User: What surface does this minibinder cover on its target, a bacterial ACT domain-containing protein?

Target: MPKQFVVQVTNKPGQMALLAEQMAARGVDLRAIGGGGLGEVGHFIMTTADDDTARKVLEDGGWTFLEGESLLAEVDDRPGGMAKIARALADANVNVLGHLFIGRWGDRATFAFVVDDPEKARPILERH

Starting binder: STPKDRVMGEFMSKANRAFFTSWLKGHLNNEETDRVKAKFSKKIQALKAREELTAEELAEELDKLLEELKAELKKYE

Modelled complex:
């Protein structure tokens, strides 16, 4: 299973451009990407088809990051679908470190999660 | 939900997981993704239209379809 990378950045213009350019220079294709910022801190979350090269790009560029196993879950494509999954993880005391929208097929939306306790989260996410 | 709704939901979860795992690994491009989705969406609708099937019979047909999907995805590895 591909890794998900969570990259902490200073929340200022140009950070995503720099990171994306560094990945492209090494031939890394970003399959899914997300992120946001609040105050002085921002985050980019990404998956690739080449975890080893992506890791080297992040290391060589001096980025602060973590990586984790991508755990897939299908979210009911209706109001409340994400809430059910989020509540189940919270009740199990599992913290979500990152999530990405992956795609949609039928009435299901697929998300990839990185969590602090993958072994606890896996059976919860596979039920949804 | 009905027994058939549950059987269909379980199948769709497994199908989505298999499909998007293959996509995340970089096995499929956009055209291949569209083709696989179209092919199997048509097969899924055909099984849904078979109202005479019991939930157990539907589950058996969907299990066969899931294996067919996995075999199709393996061609791109």
């Amino acid at each position: 299973m591909p890794k998900q990378f969570v990259v902490q950045v200073t929340n200022k213009p140009g950070q995503m451009a720099l990171l994306a350019e560094q990945m492209a220079a090494r031939g890394v294709d970003l399959r899914a990407i997300g992120g946001g910022g609040l105050g002085e801190v921002g985050h980019f979350i990404m998956t690739t088809a080449d975890d080893d090269t992506a890791r080297k790009v992040l290391e060589d560029g001096g980025w602060t990051f973590l990586e984790g196993e991508s755990l897939l879950a299908e979210v009911d494509d209706r109001p409340g679908g994400m809430a059910k999954i989020a509540r189940a993880l919270a009740d199990a005391n599992v913290n979500v470190l990152g999530h990405l929208f992956i795609g949609r097929w039928g009435d299901r939306a697929t998300f990839a999660f990185v969590v602090d306790d993958p072994e606890k989260a896996r059976p919860i996410l596979e039920r949804h | 939900s009905t027994p058939k709704d549950r059987v269909m939901g379980e199948f769709m979860s497994k199908a989505n997981r298999a499909f998007f795992t293959s996509w995340l690994k970089g096995h499929l491009n956009n055209e291949e993704t569209d083709r696989v989705k179209a092919k199997f969406s048509k097969k899924i609708q055909a099984l849904k239209a078979r109202e005479e099937l019991t939930a157990e019979e539907l589950a058996e047909e969907l299990d066969k379809l899931l294996e067919e999907l996995k075999a199709e995805l393996k061609k791109y590895e």

Expert: It covers mainly β-strands and adjoining loops, including target residues R31, L72, E74 and I102 through W105. The 77-residue binder meets them mostly with its first helix. Every structure and binding effect described here is computed, not measured.

User: What does L28M do?

Expert: Binder L28, in a loop, hydrogen-bonds to target R31 through its backbone. Predicted binding is improved, so this mutant becomes the parent, the design that further changes build on. Methionine keeps the same bond, and the contacts don't explain the gain.

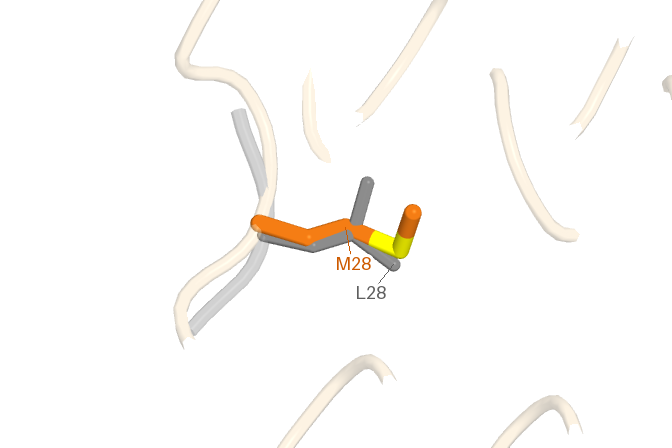
L28M, with the old side chain gray and the new one orange; target residues, blue in close-ups, are too distant to appear here. Only one of the repeated predictions is pictured each time, with dashes for its possible hydrogen bonds; some don't hold up in repeat predictions, and the text doesn't count them.

User: And F20A?

Expert: Binder F20, on helix 1, rests against target I102, G103, R104 and T110. The mutant ranks lower. Alanine touches only target L72, and binder R17 loses its salt bridge to target E74, though a few contacts form elsewhere. A methyl group probably cannot fill the space the ring occupies.

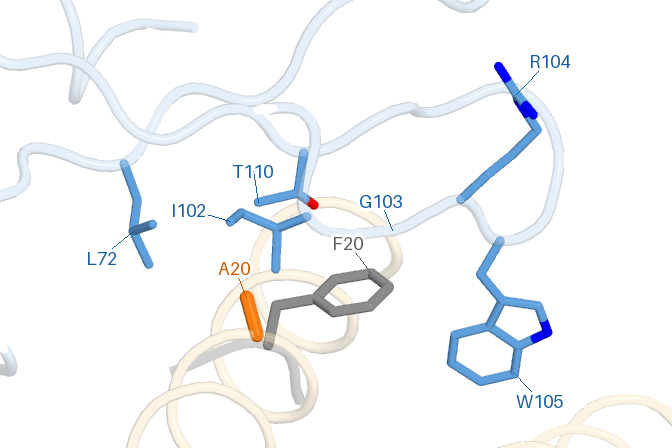
F20A with target L72, I102 through W105, and T110.

User: What about S41Y?

Expert: Binder S41, on helix 2, hydrogen-bonds to target W105. Predicted affinity decreases sharply. Tyrosine finds no steady target contact, and the bond from binder S13 to target R108 also disappears. The ring likely carries the hydroxyl too far out to replace serine's.

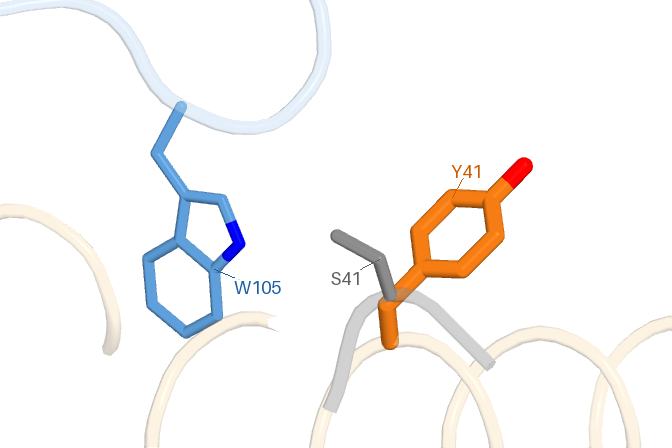
S41Y beside target W105.

User: How does N16L fare?

Expert: Binder N16, on helix 1, touches target W105 and R108 and hydrogen-bonds to the W105 backbone. The modelled interaction gets much weaker. Leucine touches both residues and target E74, but the bond is gone, as are those from binder G9 and S13 to R108. This suggests that nonpolar contact cannot replace a hydrogen bond here.

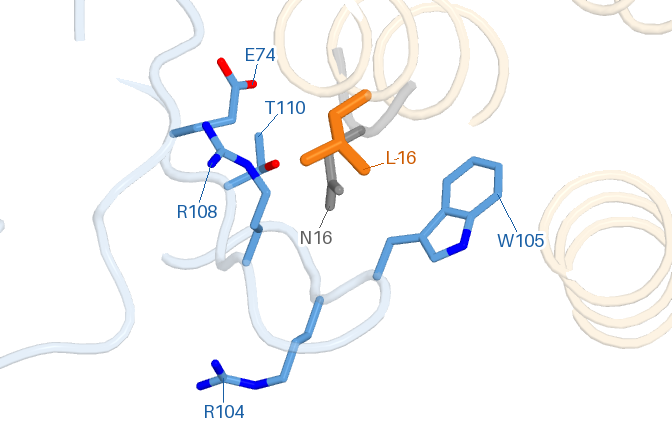
N16L among target E74, R104, W105, R108 and T110.

User: What happens with F20D?

Expert: This replaces the binder ring lying across target I102 through R104 and T110. The mutant ranks far lower. Aspartate touches I102 and hydrogen-bonds to T110, but loses G103 and R104, and nearby polar contacts rearrange. Burying a charge probably costs more than the new bonds repay.

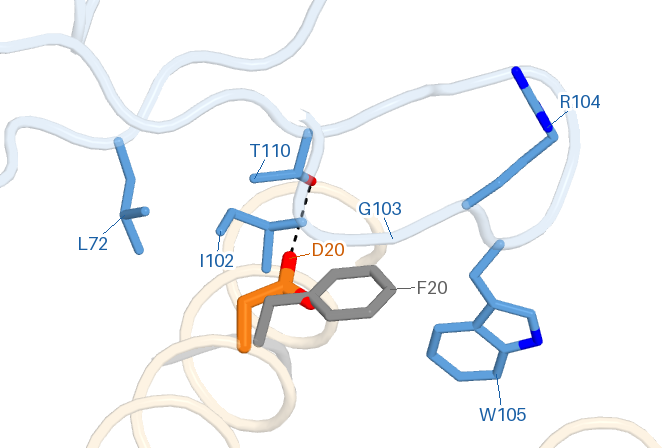
F20D with target L72, I102 through W105, and T110.

User: And F20R?

Expert: The same ring over target I102 and T110 gives way to a long, positive side chain. Predicted binding is greatly reduced, and no reliable bound arrangement emerges. Taken with alanine and aspartate, this suggests the site favors nonpolar bulk.

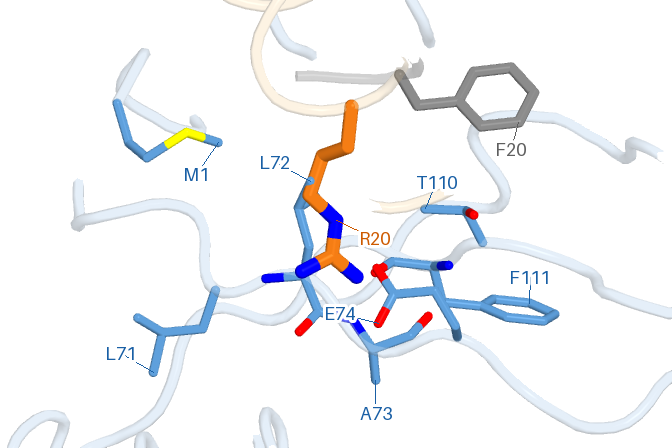
F20R laid onto the parent's pose, near target M1, L72, E74 and T110.

User: What does N16W give?

Expert: It removes the binder amide that bonds to the backbone of target W105. Predicted affinity decreases steeply. The binder's placement is too uncertain to read contacts from, but a rigid indole may be unable to reproduce that bond.

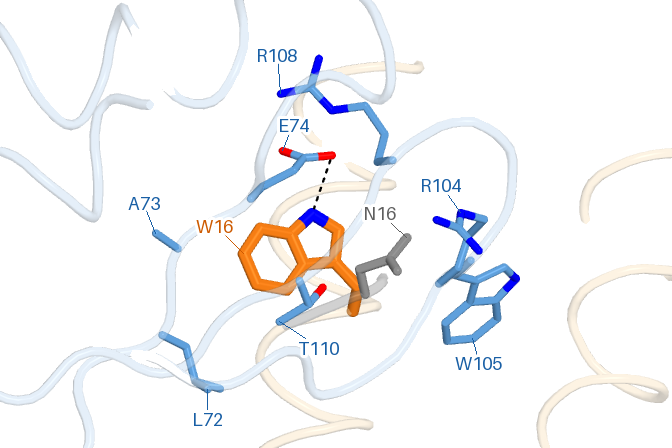
N16W near target L72, E74, W105 and R108.

User: How about M12S/T21I?

Expert: Both sit on binder helix 1, where M12 leans on target W105 and T21 grazes target M1 and L72. The pair ranks far lower, with no dependable pose. Losing methionine's cover over W105 could matter, but the effects of the two changes cannot be separated.

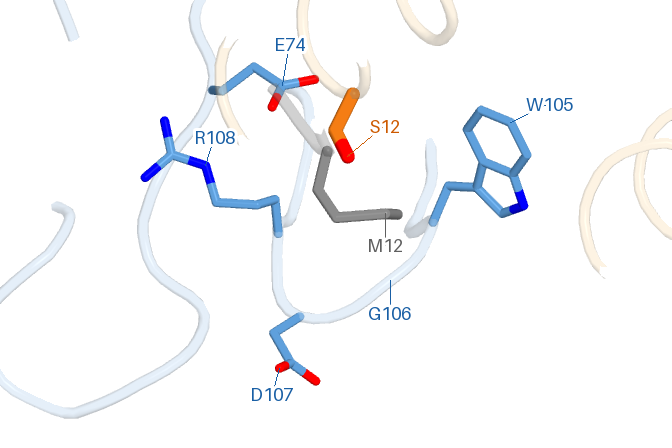
M12S with target E74 and W105 through R108.

User: And F40L?

Expert: Binder F40, on helix 2, lies against target W105. The modelled interaction gets far weaker. Leucine still reaches W105, while binder S13 loses its bond to target R108. An aromatic ring may fit the indole better, though the contacts hardly explain so large an effect.

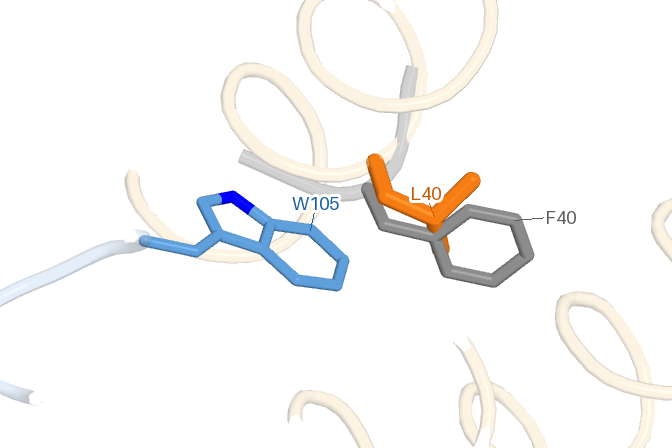
F40L beside target W105.

User: What comes of R17L/F20K?

Expert: Binder R17, on helix 1, forms a salt bridge with target E74, bonds to the backbones of target L72 and L125, and touches E126. Binder F20 covers the patch around target I102. Predicted binding is strongly reduced, and the complex has no trustworthy arrangement. Removing polar links and putting charge on a nonpolar patch could each contribute.

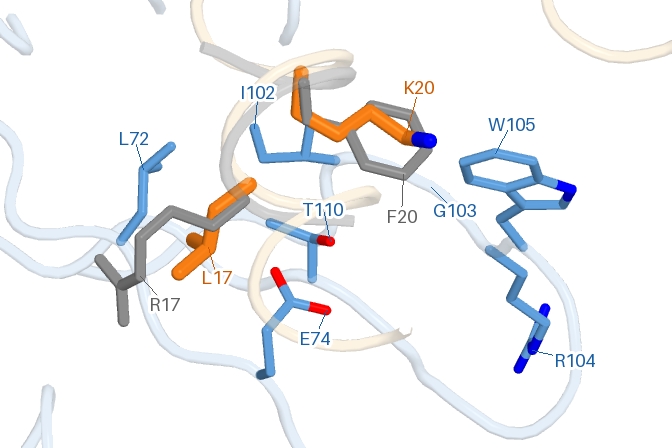
R17L/F20K with target L72, E74, I102 through W105, and T110.

User: What about S13A?

Expert: Binder S13, on helix 1, hydrogen-bonds to target R108. This mutant ranks far lower and cannot be placed with confidence. Alanine lacks only the hydroxyl, so hydrogen bonding at this position probably matters.

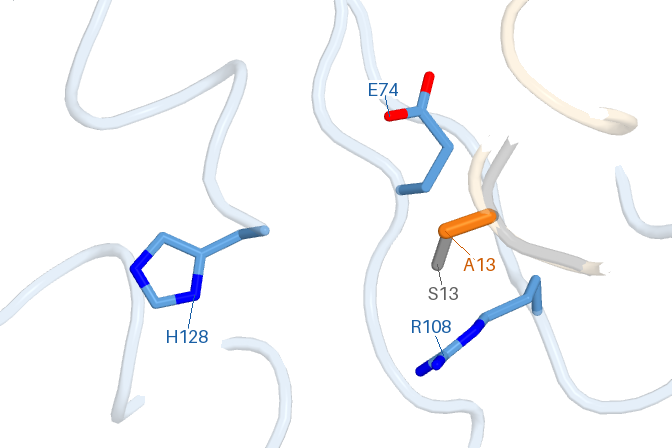
S13A laid onto the parent's pose, with target E74, R108 and H128.

User: And S13K?

Expert: Lysine replaces the same serine bonded to target R108. Predicted affinity decreases greatly, again without a reliable pose. Its length, or its charge near R108, may be unwelcome; both substitutions fit a preference for a small polar residue.

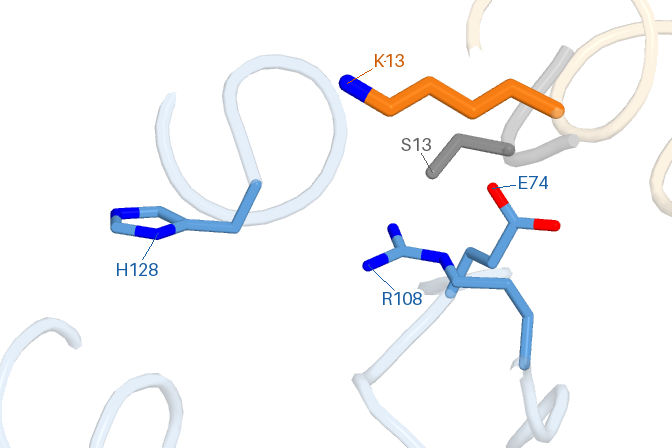
S13K with target E74, R108 and H128.

User: How does R17I do?

Expert: It removes the binder arginine linked to target E74 and the L72 and L125 backbones. The modelled interaction gets much weaker, leaving the new contacts uncertain. Isoleucine's side chain cannot make those polar links, and its branching is less suited to a helix; either could contribute.

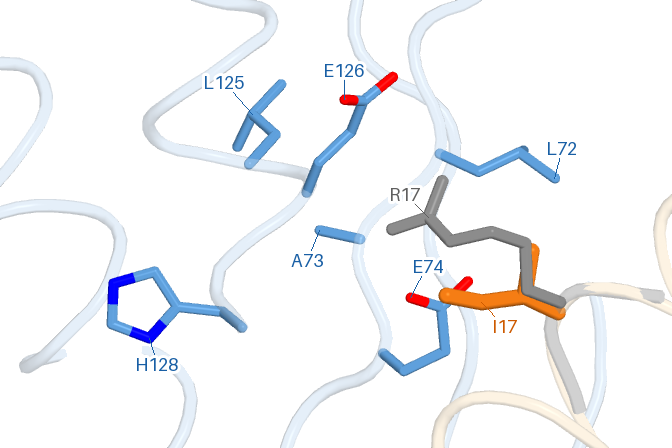
R17I laid onto the parent's pose, near target L72, E74, L125 and E126.

User: What happens with N16R?

Expert: In the parent, which still carries only L28M, binder N16 touches target W105 and R108 and bonds to the W105 backbone. Predicted affinity increases, making L28M/N16R the parent.

Arginine keeps that bond and adds a salt bridge to target E74, while binder F20 gains contact with W105. These gains apparently outweigh the nearby positive charge of R108 and the loss of its bonds to binder G9 and S13, so those bonds are not indispensable. Compared with leucine and tryptophan, arginine probably benefits from offering hydrogen-bond donors on a flexible chain.

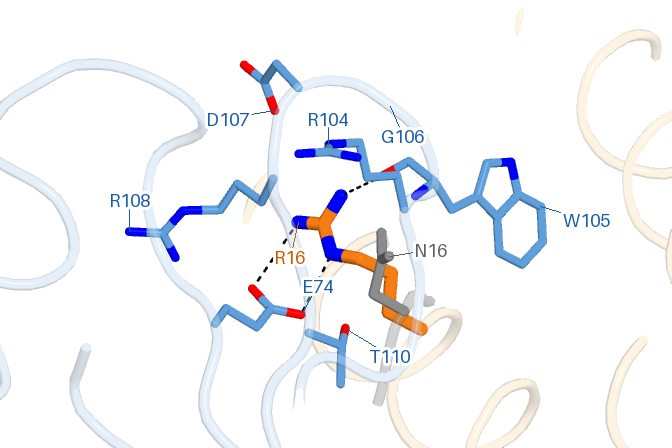
N16R with target E74, R104 through R108, and T110.

User: And F19L/S41D?

Expert: Binder F19, on helix 1, touches target W105, and binder S41 hydrogen-bonds to it. The mutant ranks higher, and both changes join the parent.

Each new residue keeps its predecessor's contact. Binder R16 gains a salt bridge to target D107 and no longer has the charge of R108 close by, while binder T21 and W23 settle against target M1 and A32, respectively. Aspartate may be a better acceptor for the indole NH, or leucine may let the helix shift, but neither change is tested alone.

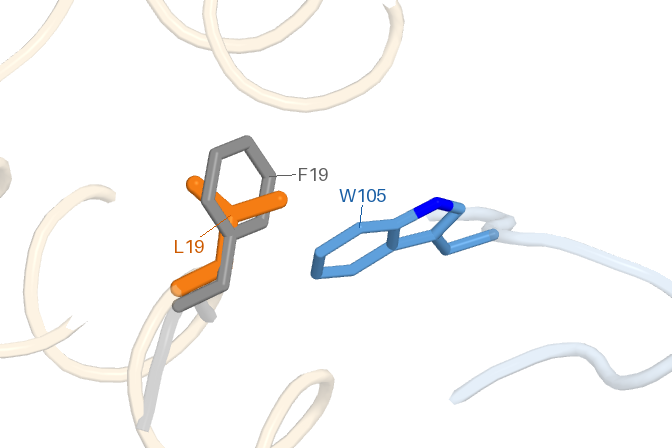
F19L beside target W105.

User: What does L24W do?

Expert: Binder L24, on helix 1, nestles against target P2, T47 and I102. Predicted binding is greatly reduced, so the parent stays. Tryptophan keeps those neighbors and adds target Q4, S70, L72 and A112, but binder R17 loses its hold on L72 and binder T21 leaves target M1. The larger ring probably wedges the helix out of position.

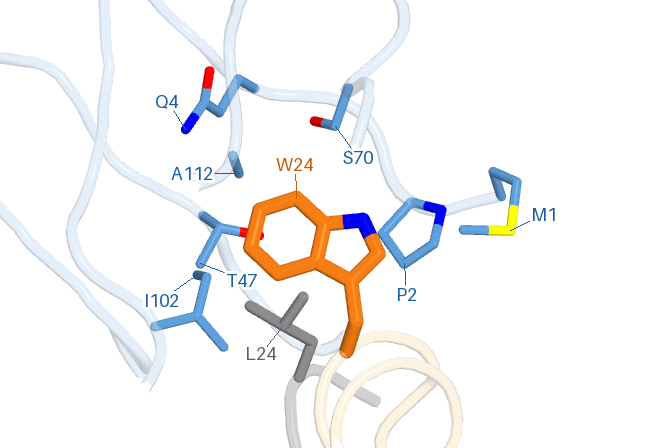
L24W among target M1, P2, Q4, T47, S70, I102 and A112.

User: Which design ranks highest overall?

Expert: N16R/F19L/L28M/S41D, which ranks far higher than the start and has a confidently predicted interface.

Its sequence: STPKDRVMGEFMSKARRALFTSWLKGHMNNEETDRVKAKFDKKIQALKAREELTAEELAEELDKLLEELKAELKKYE

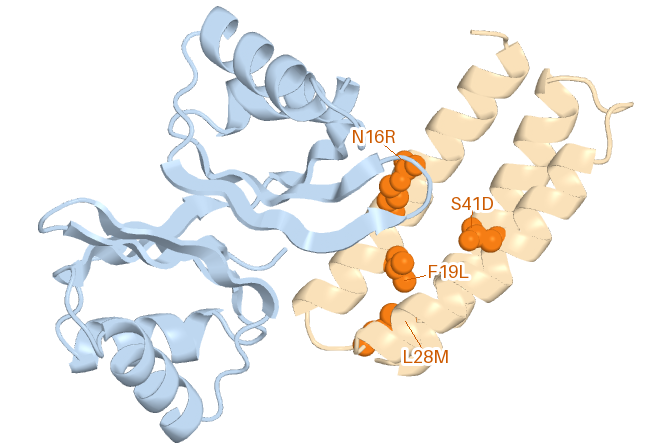
The whole final complex, with the target pale blue, the binder pale orange and the side chains that differ from the start as orange spheres.

User: What does this target want from a binder?

Expert: The predictions favor surrounding target W105 with nonpolar side chains, here binder M12, A15, L19, F20, F40 and L69, plus a short hydrogen-bonding partner at 41. Phenylalanine is preferred at 20 and 40, whereas leucine serves at 19 alongside D41. Binder W23 and a medium-sized L24 extend the nonpolar contact over target I102, and methionine is favored at 28 for unclear reasons.

At the polar edge, they favor binder R16 bridging target E74 and D107 while bonding to the W105 backbone, binder R17 holding the target L72 backbone, and a small hydroxyl at binder 13, which bonds to E74 in the final design.

They disfavor charge or a tiny side chain at binder position 20, hydrophobic replacements at 16 and 17, alanine or lysine at 13, and bulky rings at 24 and 41.